# Residue replacements in a minibinder against a bacterial periplasmic heavy metal sensor

The target is a bacterial periplasmic heavy metal sensor.

Target sequence: MTFAAVSFAILFLLTTMPPARAQNSYSEFERGLQLSDPQRAQVEDIRNRYINDWQNMRRESARKRMELRELSRDPAANAARIGRVQGELRDLDTARHNSYRQYRSEVSRTLNDRQRQQYNTFCDQERRNRMRERSFGTGRHGR

Starting binder sequence: MSDFEFVFLMADPIDVYDSLSEEIDGILDSDDDSDESFEELDSLFDMYDAADEVFDEIVEAFS

Structure prediction before any mutation:
Amino acid sequence: MTFAAVSFAILFLLTTMPPARAQNSYSEFERGLQLSDPQRAQVEDIRNRYINDWQNMRRESARKRMELRELSRDPAANAARIGRVQGELRDLDTARHNSYRQYRSEVSRTLNDRQRQQYNTFCDQERRNRMRERSFGTGRHGR
Amino acid sequence: MSDFEFVFLMADPIDVYDSLSEEIDGILDSDDDSDESFEELDSLFDMYDAADEVFDEIVEAFS
Repeated sequence: MTFAAVSFAILFLLTTMPPARAQNSYSEFERGLQLSDPQRAQVEDIRNRYINDWQNMRRESARKRMELRELSRDPAANAARIGRVQGELRDLDTARHNSYRQYRSEVSRTLNDRQRQQYNTFCDQERRNRMRERSFGTGRHGR
Repeated sequence: MSDFEFVFLMADPIDVYDSLSEEIDGILDSDDDSDESFEELDSLFDMYDAADEVFDEIVEAFS
């Protein structure tokens, strides 16, 4: 992996929080949903629970990645422990994806049929936009 | 900042997280003991630390 590709990915990560573009799109989406006050409170609670669960899993993953980094200094001596930590990290990754699916399901259940259609359309468009930006943004050519 | 914005802002760092995991596992699962492989591992772990800092910044913005 080239130094330029690694540096560019880090710089892209640090600049992927452009508030003006993202806020305008999300504000228009949220306004169009016309959430009732009870729905807004439910979505806020669902989001807060997801953030808390995600942070717990991220902290656990970070501890295991620190262990993996140390074990990787002598891969031959630590092969069995490396395999075990890799498995634990994959389990946490699966748990993180399951947590996101639960978040999406819970939000969908608070919405009526019109709102749910708007939500699903917006999420699909955001996924497609992110894939497009990833292809042109920080990707390495020749992969 | 909207209730939905936080989750969408996390998507790019999560994708980088997944890509880094694949590359680290690929090197660790190989028989390559070269200095170049070790340097690549170190760089990938440093990128994890950078991604964790972005996650911390996003969480702090909404806390």

All structures and binding outcomes described here are computed predictions, not measurements.

## Candidate 1: F55I

The F55I variant is predicted to be affinity-neutral relative to the parent, meaning the best design so far, here the starting binder. In binder helix 2, F55 rests against target W54; isoleucine keeps that contact and also reaches target R58. A branched hydrophobic side chain apparently substitutes for the ring without advantage, and the replacement is not kept.

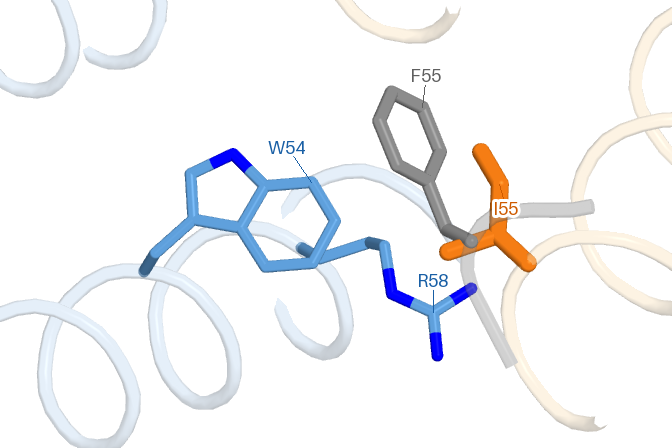
F55I with target W54 and R58, showing the old side chain in gray, the new one in orange and target residues in blue. Only one of the repeated predictions is pictured each time, with dashes for its possible hydrogen bonds; the text follows the consensus of the predictions, so the two can differ.

## Candidate 2: D25G

D25G is expected to leave the binder about as potent at binding as the parent. In binder helix 1, D25 hydrogen-bonds to target Q86 and forms a salt bridge with target R90, whereas glycine only grazes Q86. These polar interactions seem to contribute little, perhaps because water competes for them. The parent stands.

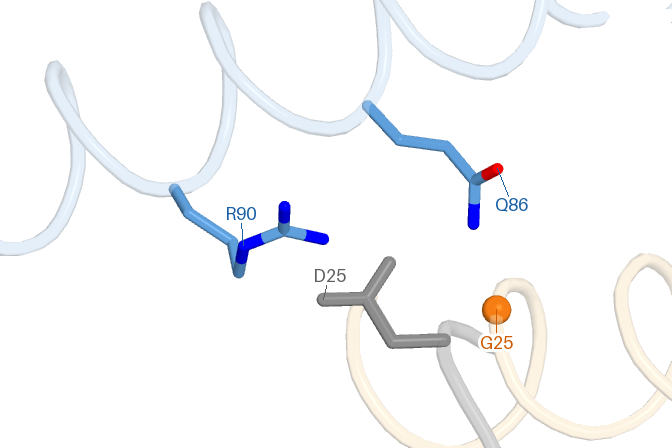
D25G with target Q86 and R90.

## Candidate 3: D18N and F45Q

Together, D18N and F45Q seem not to matter for predicted binding. Neutralizing binder D18 relieves a like-charge approach to target D93 but gives up a salt bridge with target R96, effects that may cancel. Binder F45 lies against target L68 and R69, which glutamine only brushes. Neither replacement is carried forward.

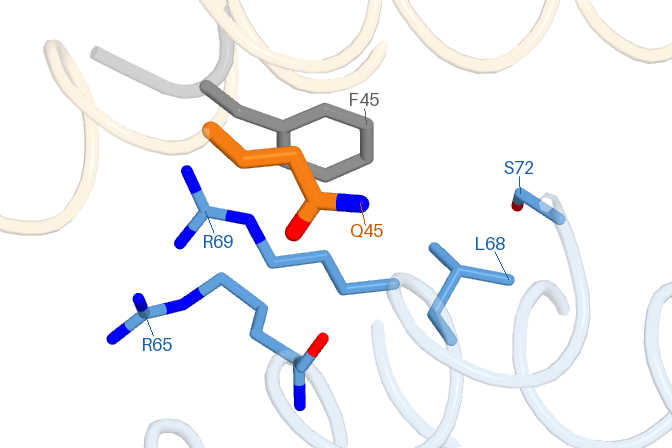
F45Q with target R65, L68, R69 and S72.

## Candidate 4: E23S

Predicted affinity is flat with E23S. Neither glutamate nor serine at this position in binder helix 1 makes a lasting contact with the target, which probably explains why removing the charge has so little effect. The parent keeps E23.

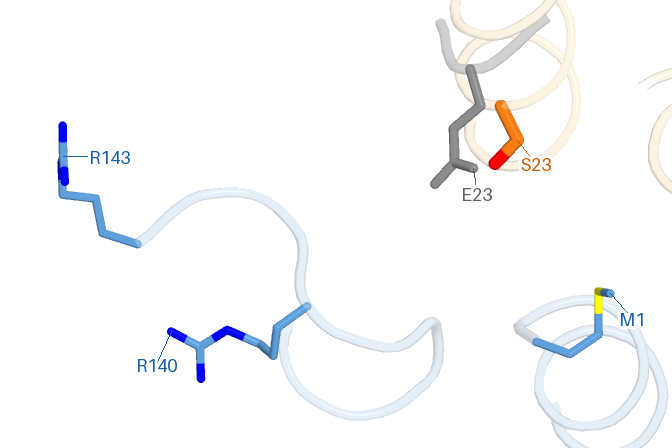
E23S with target M1, R140 and R143.

## Candidate 5: D12K

The predicted binding verdict for D12K is a large improvement. In binder helix 1, D12 lies against target R130 but also brings its negative charge close to target E133. Lysine removes that repulsion while only brushing target L13 and E133, so relief of an unfavorable charge is a likelier cause than a strong new interaction.

Nearby, binder F4 gains packing with target V107, and binder F6 with target R47 and W54, although binder V7 loses packing with target Y50 and Y100. This candidate becomes the parent.

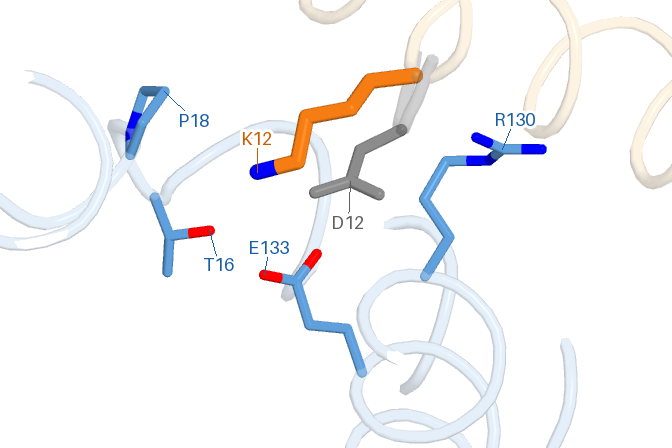
D12K with target T16, P18, R130 and E133.

## Candidate 6: K12R and D52L

With K12R and D52L, the binder's modelled hold on the target loosens greatly. Binder R12 gains a salt bridge with target E133 and packs against target T16 and R130. In helix 2, binder D52 had contacted target R58 and paired with target R65; leucine meets target A62 instead.

The binder shifts, and its F6 leaves target W54 and Y103. Removing an acid from between arginines is a plausible cause, but the replacements are not separated. Both are discarded.

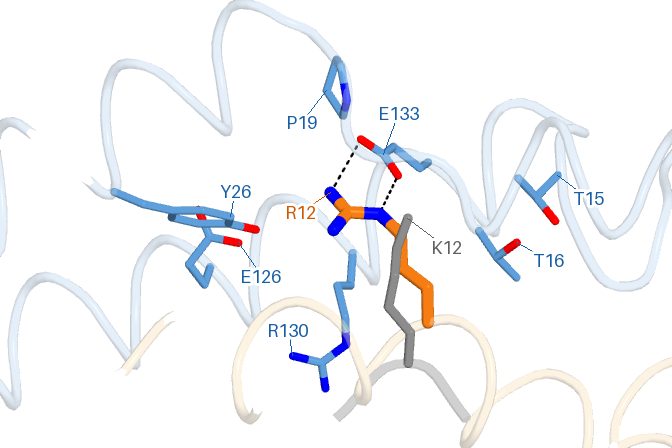
K12R with target T15, T16, P19, Y26, E126, R130 and E133.

## Candidate 7: D25N

D25N is computed to be an affinity-neutral change. Asparagine preserves the hydrogen bond to target Q86 but lacks the charge for the salt bridge with target R90. As with glycine at this position, the bridge appears dispensable. The parent is unchanged.

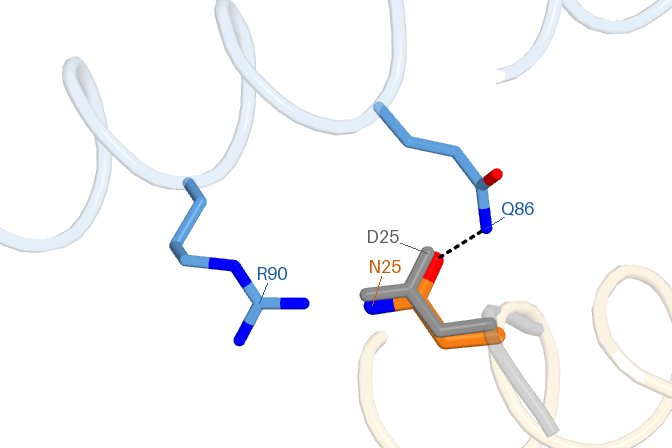
D25N with target Q86 and R90.

## Candidate 8: S2N and A11G

S2N with A11G is predicted to leave binding potency about equal to the parent's. In the binder's N-terminal loop, N2 keeps serine's hydrogen bond to target E30 and adds packing against it. In helix 1, binder A11 contacts target Y100 and R130, while glycine offers a backbone hydrogen bond to Y100. These exchanges bring no evident net benefit, and neither replacement is kept.

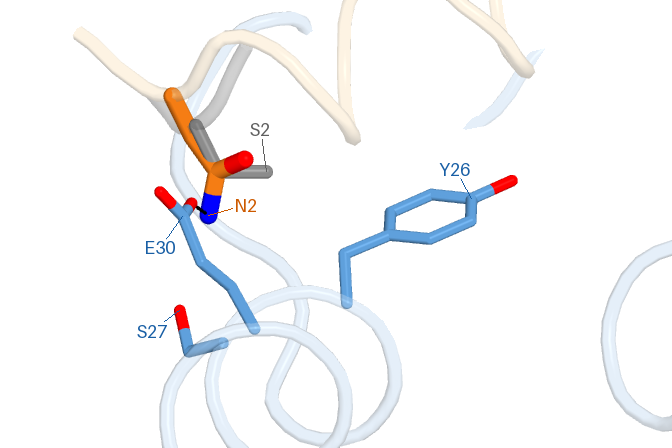
S2N with target Y26, S27 and E30.

## Candidate 9: S2N and V59A

S2N and V59A appear to make little difference to modelled binding. Binder N2 again hydrogen-bonds to and rests on target E30. Near the end of helix 2, binder V59 contacts target Q55, whereas alanine contacts target W54. Binder F6 meanwhile trades target W54 for Y50, suggesting some freedom in this hydrophobic patch. The parent is retained.

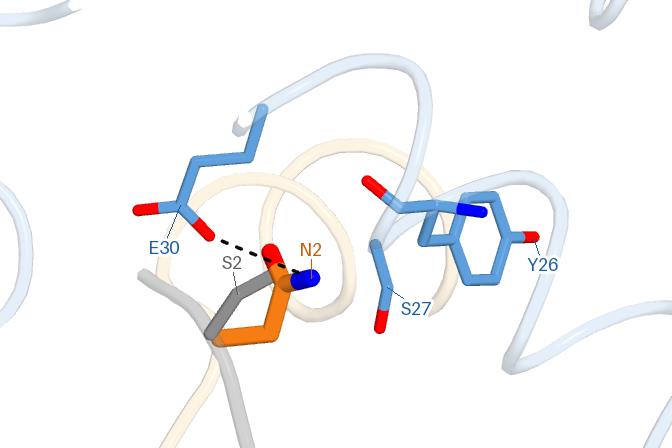
S2N with target Y26, S27 and E30.

## Candidate 10: F6V and M47I

Predicted affinity is down with F6V and M47I. In helix 1, the ring of binder F6 spans target R47, I51, W54 and Y103, but valine reaches only R47 and I51. Neighboring binder V7 also loses its backbone hydrogen bond to target Y100.

In helix 2, binder position 47 merely swaps target I10 for target V6. Lost aromatic packing is therefore the likelier explanation, though F6V is not tested alone. Neither replacement is kept.

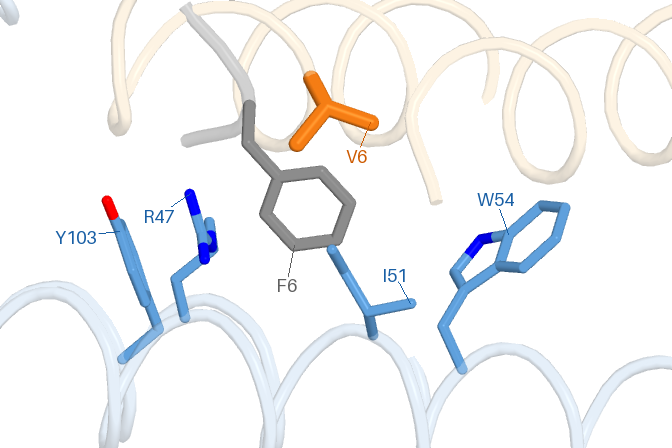
F6V with target R47, I51, W54 and Y103.

## Candidate 11: K12L and S21A

The computed verdict for K12L with S21A is steady binding. Binder K12 only skims target L13 and E133, and leucine has no persistent contact. Farther along helix 1, alanine removes the hydrogen bond from binder S21 to target D93. Tolerance of leucine supports the inference that D12K helps by removing an acid rather than by adding a positive charge. The parent stands.

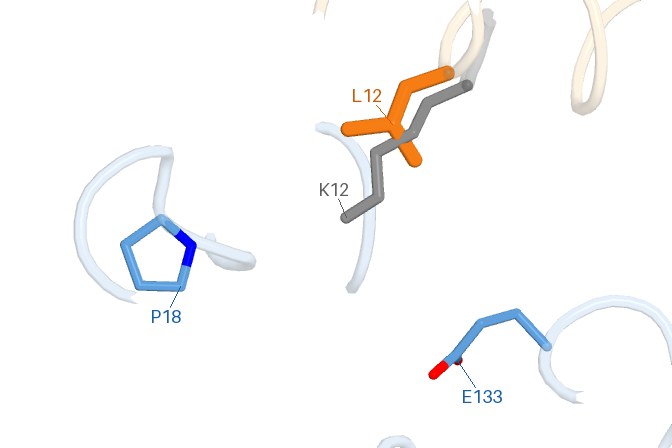
K12L with target P18 and E133.

## Candidate 12: F8V and D49L

With F8V and D49L, the predicted grip on the target weakens sharply. In helix 1, binder F8 sits against target Y26, F122, C123 and E126; the smaller valine loses C123. In helix 2, binder D49 exchanges a salt bridge with target R65 for leucine packing against target M66.

The binder moves, its F6 loses target R47 and Y103, and its V7 loses the hydrogen bond to target Y100. Either the missing ring or the missing charge could be responsible, and both replacements are dropped.

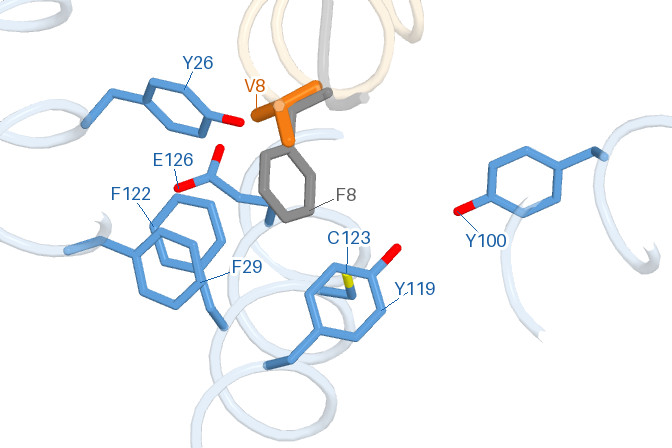
F8V with target Y26, F29, Y100, Y119, F122, C123 and E126.

## Candidate 13: L9S

L9S is predicted to be a strongly affinity-reducing change in this parent. In helix 1, binder L9 only grazes target P18 and Y26, and serine similarly grazes target T16 and P18, so local contacts do not explain the result. The binder does reposition, separating its F6 from target W54 and Y103 and breaking the hydrogen bond from its V7 backbone to target Y100. The parent keeps L9.

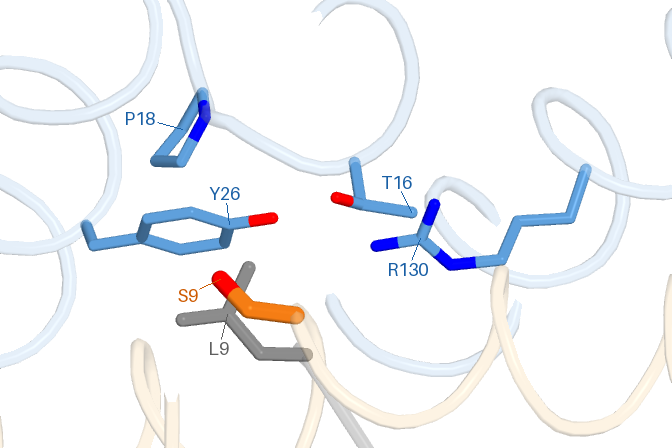
L9S with target T16, P18, Y26 and R130.

## Candidate 14: P13L and E57A

P13L and E57A are expected to render the binder more potent at binding than the parent. Binder P13 has no stable target contact, and leucine only lightly meets target L14. Position 57 in binder helix 2 has no lasting contact before or after. Elsewhere, binder V59 moves from target Q55 to I51, and binder F4 loses target V43.

These contacts do not readily explain the gain. Removing proline may regularize helix 1, and alanine favors a helix while trimming the binder's negative charge, but neither replacement can be credited alone. Both join D12K in the new parent.

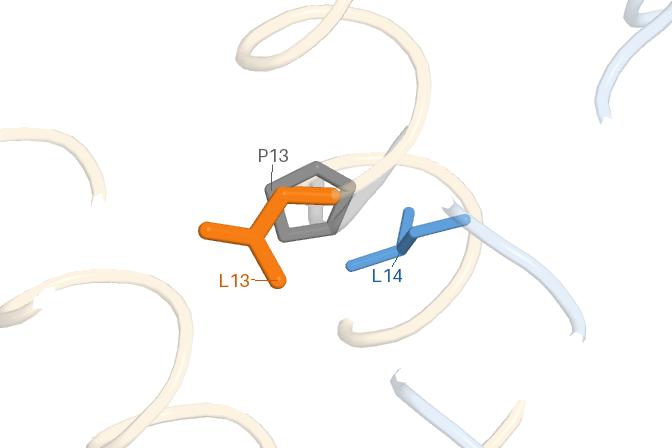
P13L with target L14.

## Candidate 15: F8Y and D52W

F8Y with D52W seems to hurt predicted binding. Binder Y8 keeps phenylalanine's contact with target E126 but leaves target Y26 for P18, and hydrogen-bonds to the backbone of target T16. Binder W52 packs against target W54, M57 and R58 at the expense of aspartate's salt bridge with target R65.

The binder settles differently, and the new contacts apparently fail to offset those lost. The share due to each replacement is unknown, and neither is kept.

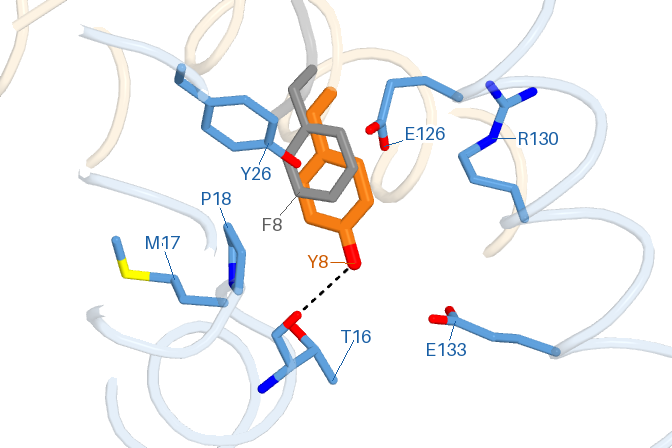
F8Y with target T16, M17, P18, Y26, E126, R130 and E133.

## Candidate 16: D52E

Computed affinity is far down with D52E. Glutamate keeps aspartate's packing with target R58 and salt bridge with target R65, and even adds a bridge to R58, so lost charge pairing is not the explanation.

The longer side chain may instead push the binder out of register. Its placement changes, binder F6 leaves target W54, and binder V7 loses its backbone hydrogen bond to target Y100. The parent keeps D52.

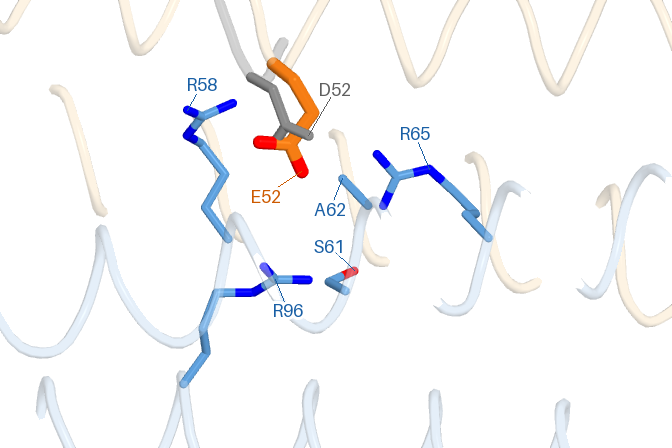
D52E with target R58, S61, A62, R65 and R96.

## Candidate 17: D25N and V54T

For D25N with V54T, predicted binding holds steady. Binder N25 again keeps the hydrogen bond to target Q86 without the bridge to target R90. In helix 2, binder V54 rests against target L14, while the similarly shaped but polar threonine only brushes target L13. Neither lost contact appears essential, and the parent is retained.

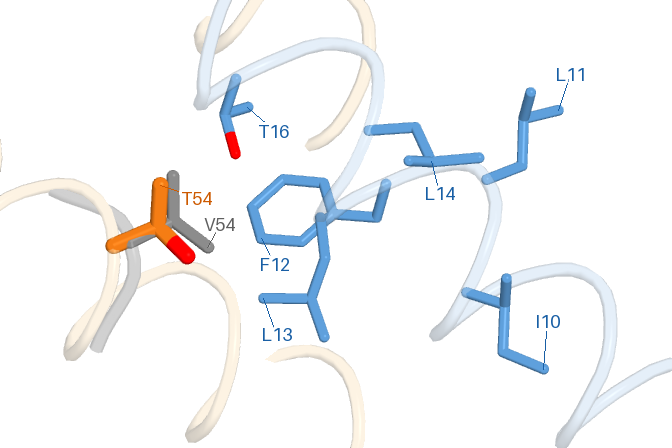
V54T with target I10, L11, F12, L13, L14 and T16.

## Candidate 18: L9S

With L9S in the current parent, the modelled hold on the target is essentially unchanged. Binder L9 now has no lasting target contact, and serine just reaches target P18. This parent differs from that of candidate 13 only by P13L and E57A, so that pair seems to confer the tolerance, possibly through a steadier helix 1. L9S is not carried forward.

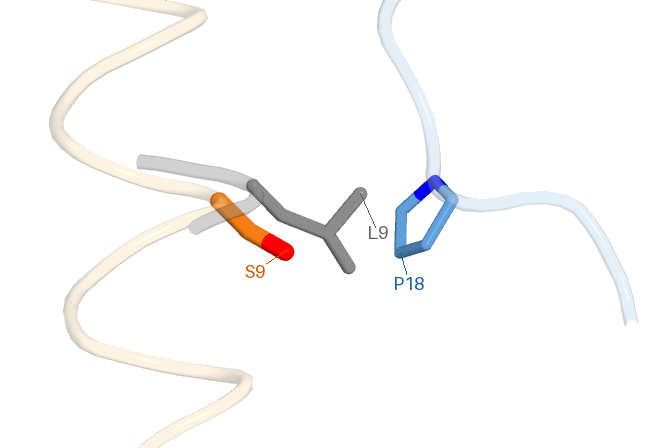
L9S with target P18.

## Candidate 19: A11G and V54T

The variant with A11G and V54T is predicted to be affinity-neutral. Binder A11 packs against target Y100, whereas glycine makes only glancing contact with target Y100 and R130. Binder position 54 moves from target L14 to L13. Both positions again appear tolerant, and the parent stands.

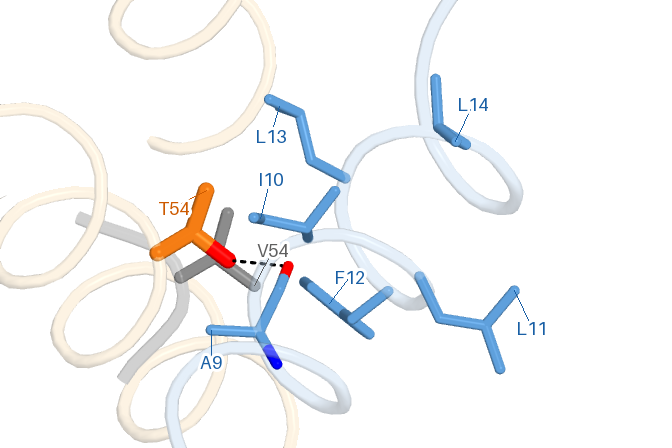
V54T with target A9, I10, L11, F12, L13 and L14.

## Final design: D12K, P13L and E57A

The best design is candidate 14, which carries D12K, P13L and E57A. It is predicted to bind far better than the starting binder, and its interface is modelled with confidence.

Final binder sequence: MSDFEFVFLMAKLIDVYDSLSEEIDGILDSDDDSDESFEELDSLFDMYDAADEVFDAIVEAFS

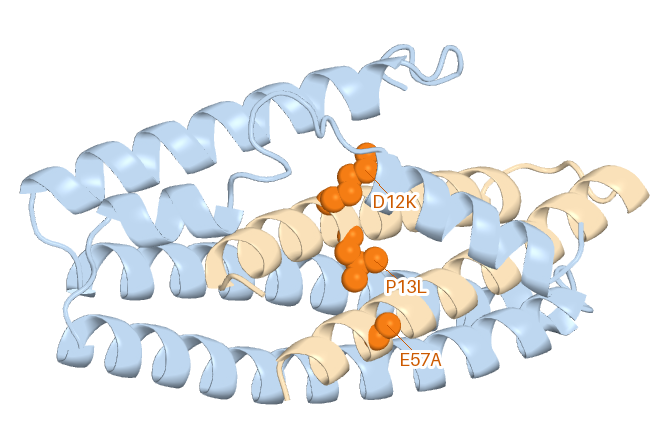
The whole final complex, with the target in pale blue, the binder in pale orange and the side chains that differ from the start as orange spheres.

## What the predictions favor for this target

At the start of binder helix 1, the predictions favor large hydrophobic side chains. Binder F4 contacts target F29, L33 and Y119, binder F6 spans target R47, I51, W54 and Y103, and binder F8 meets target Y26 and E126. Phenylalanine is the safest choice at positions 6 and 8, although that evidence comes from paired replacements and F4 is never varied. Every large predicted loss involves a displaced binder and a broken hydrogen bond between the binder V7 backbone and target Y100.

Along helix 2, the favored design presents acids to target arginines: binder D42 and D46 pair with R69, D49 and D52 with R65, and D56 with R58. Aspartate is preferred at position 52, where even glutamate is costly, and candidates with hydrophobic residues at 49 or 52 fare worse.

Binder position 12, near target E133, seems best without an acid; lysine serves, and leucine appears to as well. Binder L13 and A57 are favored as a pair, and without them L9 should not become serine. Binder positions 2, 11, 18, 21, 23, 25, 45, 54, 55 and 59 tolerate the replacements tried. Overall, the predictions favor preserving the seating of helix 1 over adding salt bridges or bulk that disturb it.